Student: The target is a BLUF domain-containing protein from Alteromonas: MFRLIYVSDVNQDLLDSDALASLLTKARKNNAELDLTGMLLCDYVNFFQVLEGDEQQVRKLFDVIKRDQRHTNVVIVAEESCSDRLFGQWRMGFSSLENVDKQDLSRLNAEEAKALAATYANFHEKS

The starting nanobody, numbered sequentially, is: QVQLQESGGGLVQAGGSLRLSCAASGITISNSLMAWYRQTPGKQRERIAIIFGNSRTSYVDSVKGRFTISRDDAKNTMYLQMNSLIPEDTAVYYCNLLAVTFESIGKFWGRGTQVTVSS

Predicted starting complex, target first:
């Protein structure tokens, strides 16, 4: 199993509840068909997204995501082989980054990105 | 069931202030995306302010510096403080919430509250 984490710059002109609902609805449908799971975090400046599943399917989906006009400057910050999903209950979760409002997402390295993903997996798992 | 209930609208003279409230029931707002929209007759609904779960906010240019969106998670309520009102702010104001759960993604709207600014 493969995990990919990217960070991108939000296109603030296109970000509203309709755009997010459409993005999340489409992501959940596609992820259900491809057996992917994930979480989308947003702090209004950046998206931080975790994708988990078969490596080929994750990479194909990422190519589609990279071209989405709702963000720019899409950068992979971590890639790893994994035995377990962090977000196995979520076809695509969403959080507005309450616990990371002081972090500079654009400067995360791979270890920091994996730790942030694990932090959010623990919050949602316990709730 | 999720319900949003707006209050605080009314008639106010130009230069005055109003505070709108949007009380949510049936859902906890702390990780939701919430927004205020307004609509004048014959025009499309316009998003004027948005608040994220981490209390980061954004405003359209026409209200920046005059309006402040906020929320109180303990009261499960979002607010819009409107200062220095002008007649162009006359509209029906709507509360909007995007909810994401394990099972569903839902958009919810309040019924609206009228704000009328007289010169």
């Amino acid at each position: 199993m493969f995990r990919l984490i990217y960070v991108s710059d939000v296109n603030q002109d296109l970000l509203d509840s309709d755009a997010l609902a459409s993005l999340l609805t489409k992501a959940r449908k596609n992820n259900a068909e491809l057996d992917l799971t994930g979480m989308l975090l947003c702090d209004y400046v950046n998206f931080f997204q975790v994708l988990e599943g078969d490596e080929q399917q994750v990479r194909k989906l990422f190519d589609v995501i990279k071209r989405d006009q709702r963000h720019t400057n899409v950068v992979i910050v971590a890639e790893e082989s994994c035995s377990d999903r962090l977000f196995g209950q979520w076809r695509m979760g969403f959080s507005s980054l309450e616990n990371v409002d002081k972090q500079d997402l654009s400067r995360l390295n791979a270890e920091e990105a994996k730790a942030l993903a694990a932090t959010y997996a623990n919050f949602h798992e316990k709730s | 069931q999720v319900q949003l209930q707006e209050s605080g609208g009314g008639l106010v003279q130009a230069g005055g202030s109003l505070r709108l409230s949007c009380a949510a029931s049936g859902i906890t707002i702390s990780n939701s995306l919430m927004a205020w929209y307004r609509q004048t007759p014959g025009k499309q609904r316009e998003r004027i302010a948005i608040i994220f779960g981490n209390s980061r906010t954004s405003y359209v240019d026409s209200v920046k510096g005059r309006f402040t969106i906020s929320r109180d998670d303990a009261k499960n309520t979002m607010y819009l403080q409107m200062n220095s009102l002008i007649p162009e702010d006359t509209a029906v104001y709507y509360c909007n919430l995007l909810a994401v759960t394990f099972e569903s993604i839902g958009k919810f709207w309040g019924r609206g509250t009228q704000v009328t600014v007289s010169s």

Tutor: Every structure and binding effect here comes from computation rather than experiment.

Student: In the binder's CDR2, F52 packs against target L15, C42, Y44 and S96, and N54 against target E98. In CDR3, T101's backbone hydrogen-bonds to target R28. How does F52Y+N54I+T101R alter the interaction?

Tutor: The predicted interaction is diminished, so the start remains the baseline. No reliable pose emerges, and the mutations' effects can't be separated.

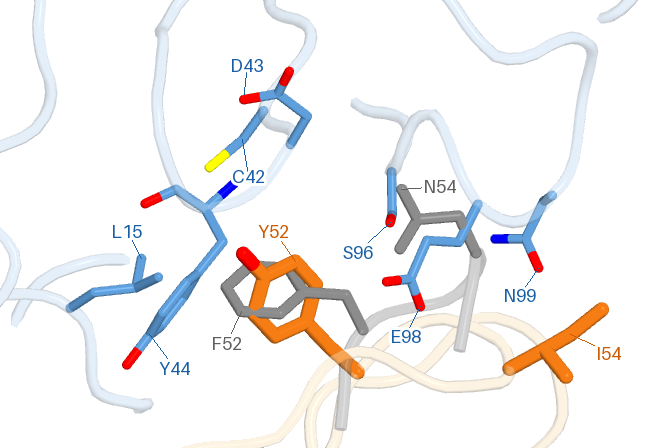
F52Y and N54I near target L15, C42, Y44, S96 and E98, with old side chains gray, new ones orange and target residues blue. These views use one predicted model apiece and draw its polar contacts as dashes; the discussion ignores those that don't recur across predictions.

Student: Binder R56, in CDR2, forms a salt bridge with target D43 and hydrogen-bonds to its backbone. Describe the change in predicted affinity from R56T.

Tutor: Predicted affinity falls, and the pose is uncertain. Short, branched threonine may be unable to replace arginine's contacts with D43.

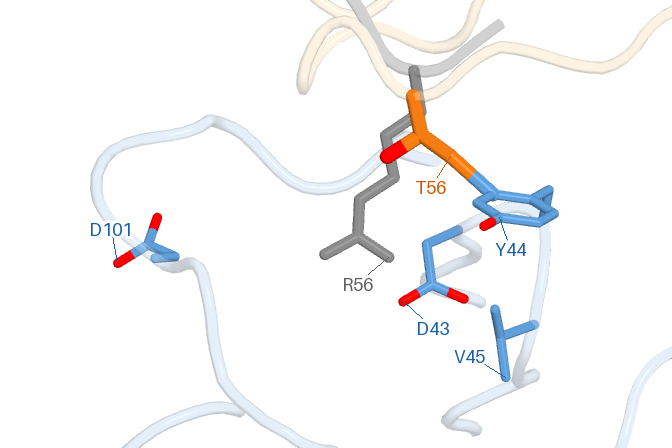
R56T beside target D43, Y44 and V45.

Student: Binder N31, in CDR1, grazes target S96 and E98. In CDR3, N96 hydrogen-bonds to target S17 and V100 packs against target F94. Would N31D+N96K+V100Y disrupt binding?

Tutor: Yes, predicted binding is badly disrupted, with no dependable pose. Aspartate might repel E98, or the larger lysine and tyrosine might crowd the interface.

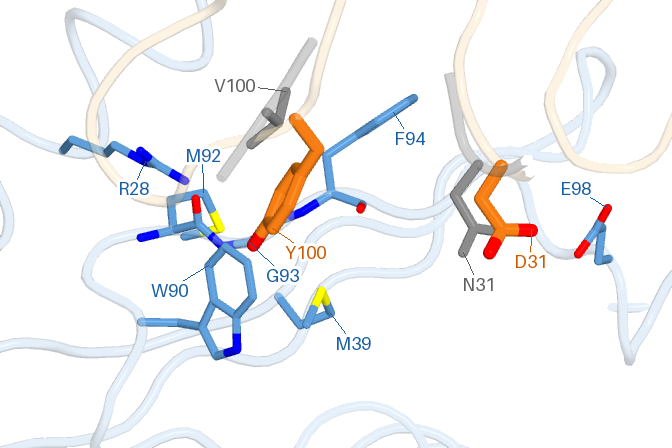
V100Y and N31D laid onto the earlier pose, near target W90, F94 and E98.

Student: Binder F102, in CDR3, rests against target Q89 and W90. How's binding affected by F102A?

Tutor: Positively, in the prediction, and this becomes the baseline. Alanine still touches W90. Binder N31 and N54 gain backbone hydrogen bonds to target S96 and L97, and N31 replaces N54 against target E98. Removing the ring perhaps lets the loops settle better.

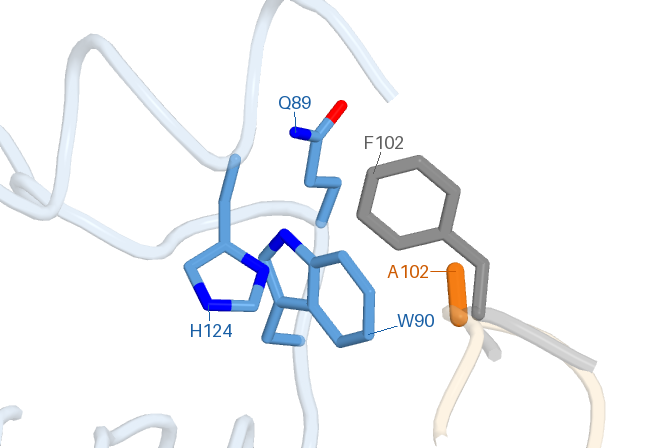
F102A beside target Q89 and W90.

Student: Binder T57, in CDR2, brushes target Y44, and S104, in CDR3, now only skims target R28. How does T57V+S104E alter the interaction?

Tutor: The modelled interaction is essentially unaltered, so the baseline stays. V57 has no lasting contact, and E104 forms no salt bridge with R28. Binder N31 gains a hydrogen bond to target S95, while the recently gained backbone bonds disappear. Both mutated positions seem peripheral.

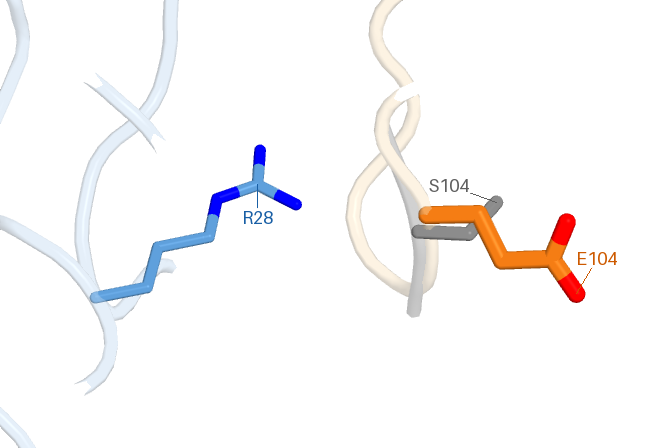
S104E near target R28.

Student: What happens to predicted affinity with S104T alone, at that same light contact with R28?

Tutor: Predicted affinity holds about steady, and the baseline stays. Threonine also just skims R28. Binder N31 loses contacts with target S96 and E98, and binder R56 loses its salt bridge, suggesting these are dispensable.

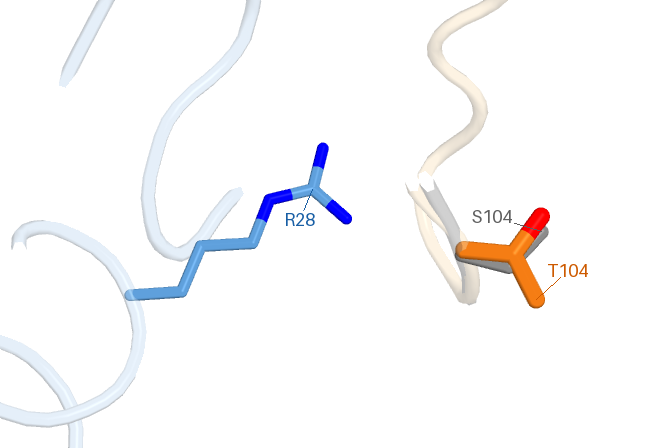
S104T near target R28.

Student: In the baseline, binder N31 hydrogen-bonds to target S96 and touches E98, S55 in CDR2 hydrogen-bonds to target N99, and I105 in CDR3 lies against target A21, L24, T25 and R28. Would N31R+S55A+I105D disrupt binding?

Tutor: Yes, severely, by the prediction, and no pose is trustworthy. Placing aspartate against that largely nonpolar helix face is a plausible cause, though the other mutations could contribute.

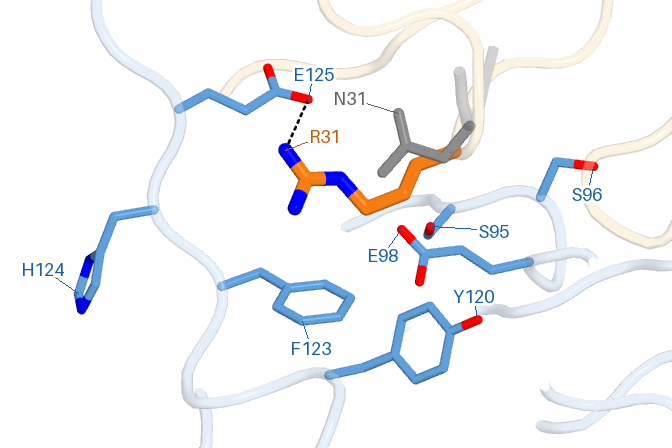
N31R near target S95, S96, E98 and F123.

Student: Binder R56 packs against target D43 and V45, with a salt bridge to D43. K107, in CDR3, touches target S17, D18 and A21, with a salt bridge to D18. How's binding affected by R56N+K107L?

Tutor: Positively, according to the model, so both join F102A in the baseline. N56 hydrogen-bonds to D43's backbone and L107 packs against S17 and D18, while binder N31 loosens its contacts. Neither salt bridge appears essential, perhaps because exposed charge pairs gain little in water. Asparagine may suit this spot better than threonine, but K107L could account for the gain.

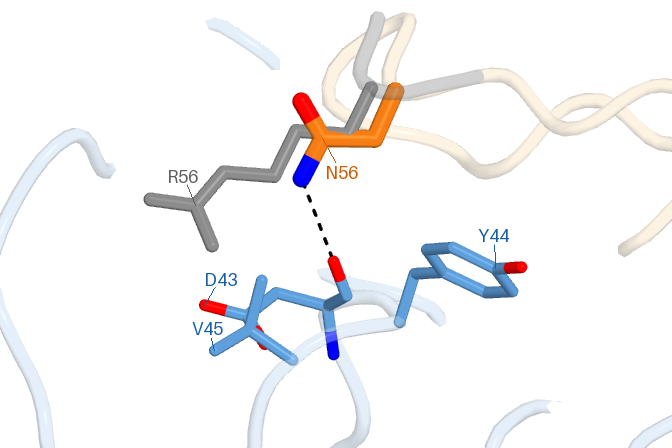
R56N beside target D43, Y44 and V45.

Student: Binder N31 now grazes target S96 and F123, while CDR3's E103 and S104 graze target R28. How does N31Q+E103F+S104G alter the interaction?

Tutor: The predicted interaction is greatly diminished. Q31 packs against F123, the other mutated residues still only graze R28, and CDR2 even gains contacts with target D43, S96 and L97. The contacts don't explain this loss.

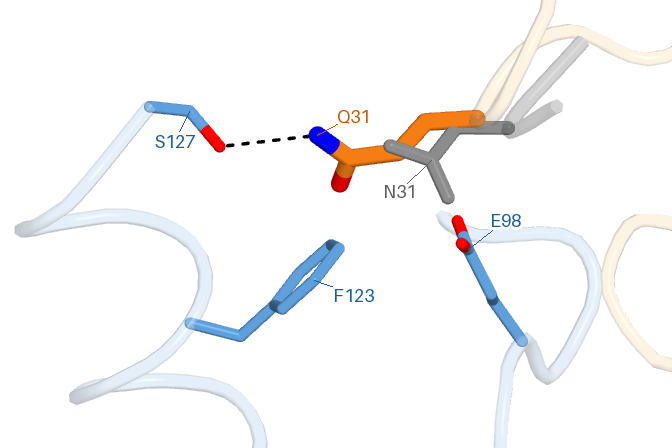
N31Q near target E98, F123 and S127.

Student: Binder T101's backbone bonds to target R28, and I105 covers target A21, L24, T25 and R28. Describe the change in predicted affinity from T101V+I105G.

Tutor: Predicted affinity falls steeply, leaving no convincing pose. Valine could keep a backbone bond, whereas glycine has no side chain to cover the helix. I suspect I105G, though it isn't isolated.

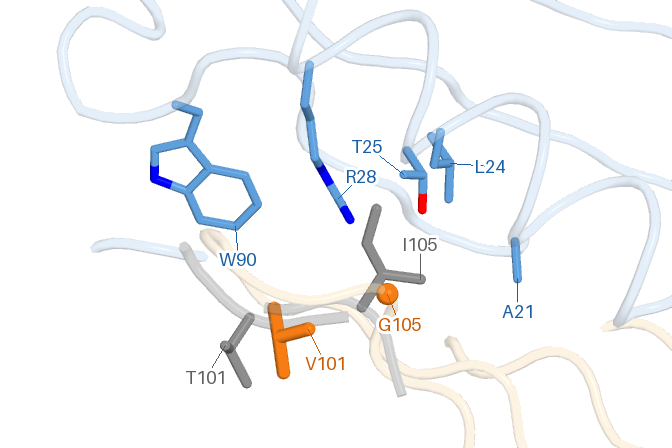
I105G and T101V near target A21, L24, T25, R28 and W90.

Student: Binder N96 hydrogen-bonds to target S17, on the helix that I105 packs against. Would N96D+I105L disrupt binding?

Tutor: Yes, predicted binding weakens. D96 keeps the S17 bond, but L105 packs only against target A21 and L24, losing T25 and R28. Isoleucine's shape may fit better, or the new charge may be unwelcome near target D16 and D18.

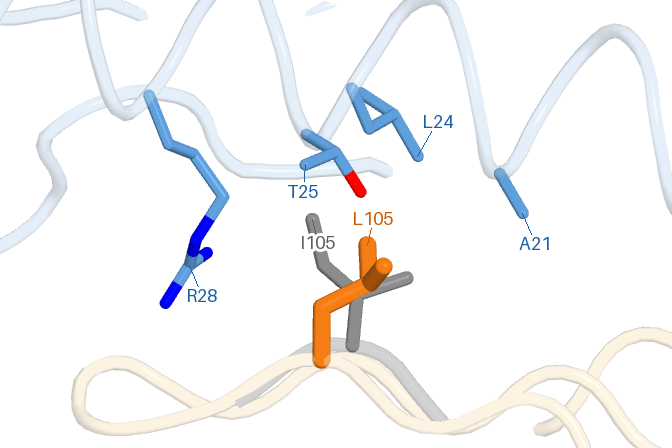
I105L against target A21, L24, T25 and R28.

Student: Binder G53, in CDR2, hydrogen-bonds to target S96, including backbone to backbone. How's binding affected by G53R?

Tutor: Very negatively, the model predicts. Arginine gains a salt bridge with target E98 and packs against F123. It still bonds to S96, but the backbone pairing is lost. Glycine probably permits a close approach or loop shape that arginine hinders.

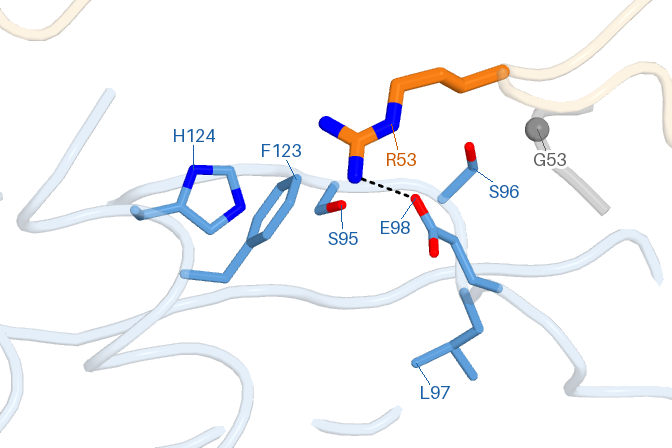
G53R near target S96, E98 and F123.

Student: Binder F52 sits against target L15, C42, Y44 and S96, and L107 against target S17 and D18. How does F52M+L107Y alter the interaction?

Tutor: The computed interaction is sharply diminished, without a credible pose. Together with the earlier F52Y variant, this hints that the patch prefers phenylalanine's flat, nonpolar ring, although both variants carry other mutations.

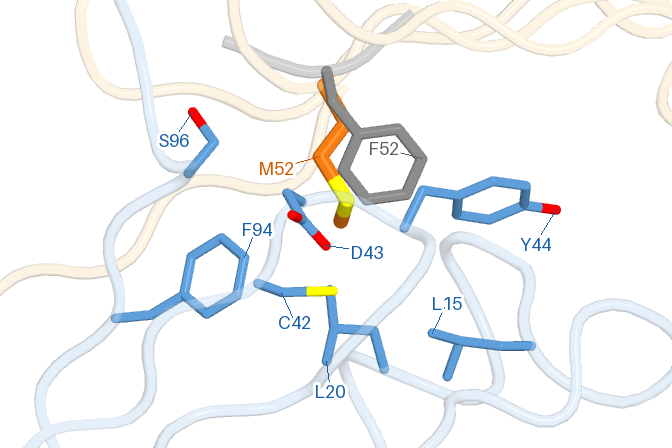
F52M among target L15, C42, Y44, F94 and S96.

Student: Binder N31 grazes target S96 and F123, N54 grazes target E98, and CDR3's G106 has no stable target contact. Describe the change in predicted affinity from N31G+N54K+G106D.

Tutor: Predicted affinity rises greatly, and this becomes the baseline. K54's backbone hydrogen-bonds to E98, while G31 and D106 make no persistent contact. Binder L33 gains packing with target Y44, framework Y37 bonds to target S17, and F52's backbone bonds to target S96. The binder may be reseating, possibly helped by glycine's flexibility or lysine's charge near E98, but no mutation can take sole credit.

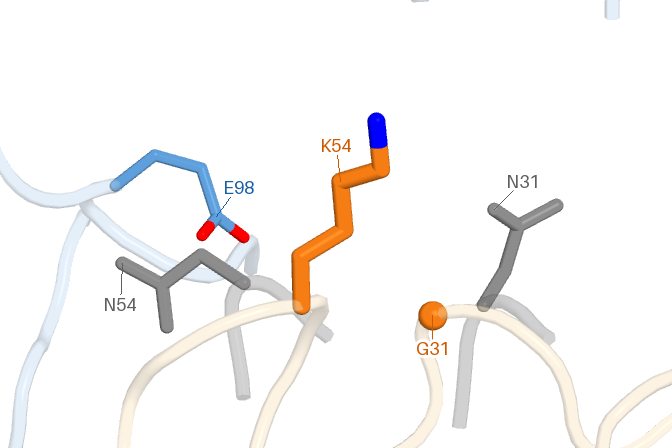
N54K and N31G near target E98, with the old binder laid onto the new pose.

Student: Binder L33, in CDR1, packs against target Y44 and F94. N56 now touches target D43 and hydrogen-bonds to target S96 and L97's backbone. Would L33V+N56S disrupt binding?

Tutor: Yes, predicted binding declines, so the baseline stays. V33 keeps F94 but loses Y44, and S56 bonds to D43's backbone instead of S96 and L97. Nearby contacts rearrange, with binder Y37 and R47 losing bonds to the target backbone. The shorter side chains probably reach less well.

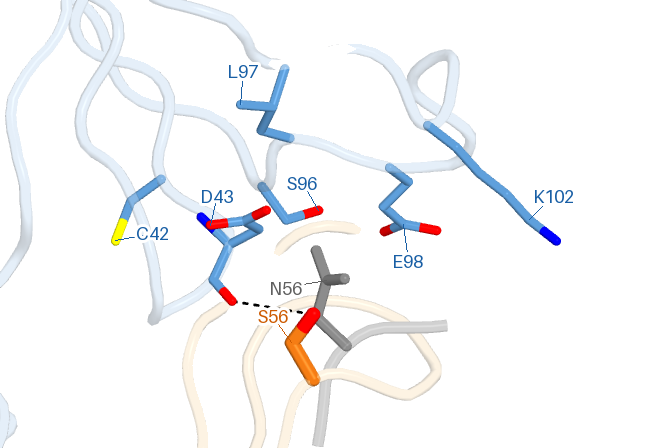
N56S near target D43, S96 and L97.

Student: Which design comes out best overall?

Tutor: The one carrying N31G+N54K+R56N+F102A+G106D+K107L, which has a confidently modelled interface and is predicted to bind far better than the start: QVQLQESGGGLVQAGGSLRLSCAASGITISGSLMAWYRQTPGKQRERIAIIFGKSNTSYVDSVKGRFTISRDDAKNTMYLQMNSLIPEDTAVYYCNLLAVTAESIDLFWGRGTQVTVSS

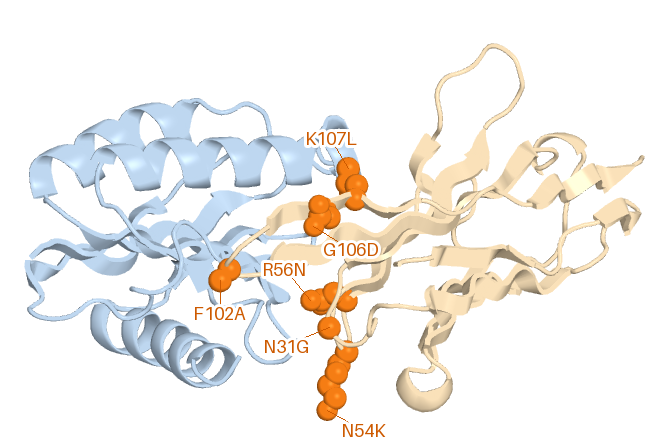
The final complex, target pale blue and binder pale orange, with side chains that differ from the start as orange spheres.

Student: What does this target want from a binder?

Tutor: The predictions favor nonpolar cover over two areas. Binder I105, L98 and L107 lie along the target helix from S17 to R28, while binder F52, L33, I50 and V100 cover the region of target C42, Y44 and F94. Beside target W90, small alanine at binder 102 does better than phenylalanine.

Hydrogen bonds surround that packing. The binder's CDR2 meets target S96 through N99, favoring glycine at 53 and, less certainly, lysine at 54, serine at 55 and asparagine at 56. Binder Y37 and N96 bond to target S17, R47 to the backbone of target Q12 and L15, and the backbone at 101 and 102 to target R28. Binder 57 and 104 tolerate the conservative changes tried, and 104 also accepts glutamate.

The predictions argue against bulk at binder 53, threonine at 56, and adding salt bridges at the expense of backbone pairing. They also discourage replacing F52 or I105, or shortening L33, though that evidence comes only from combined mutations.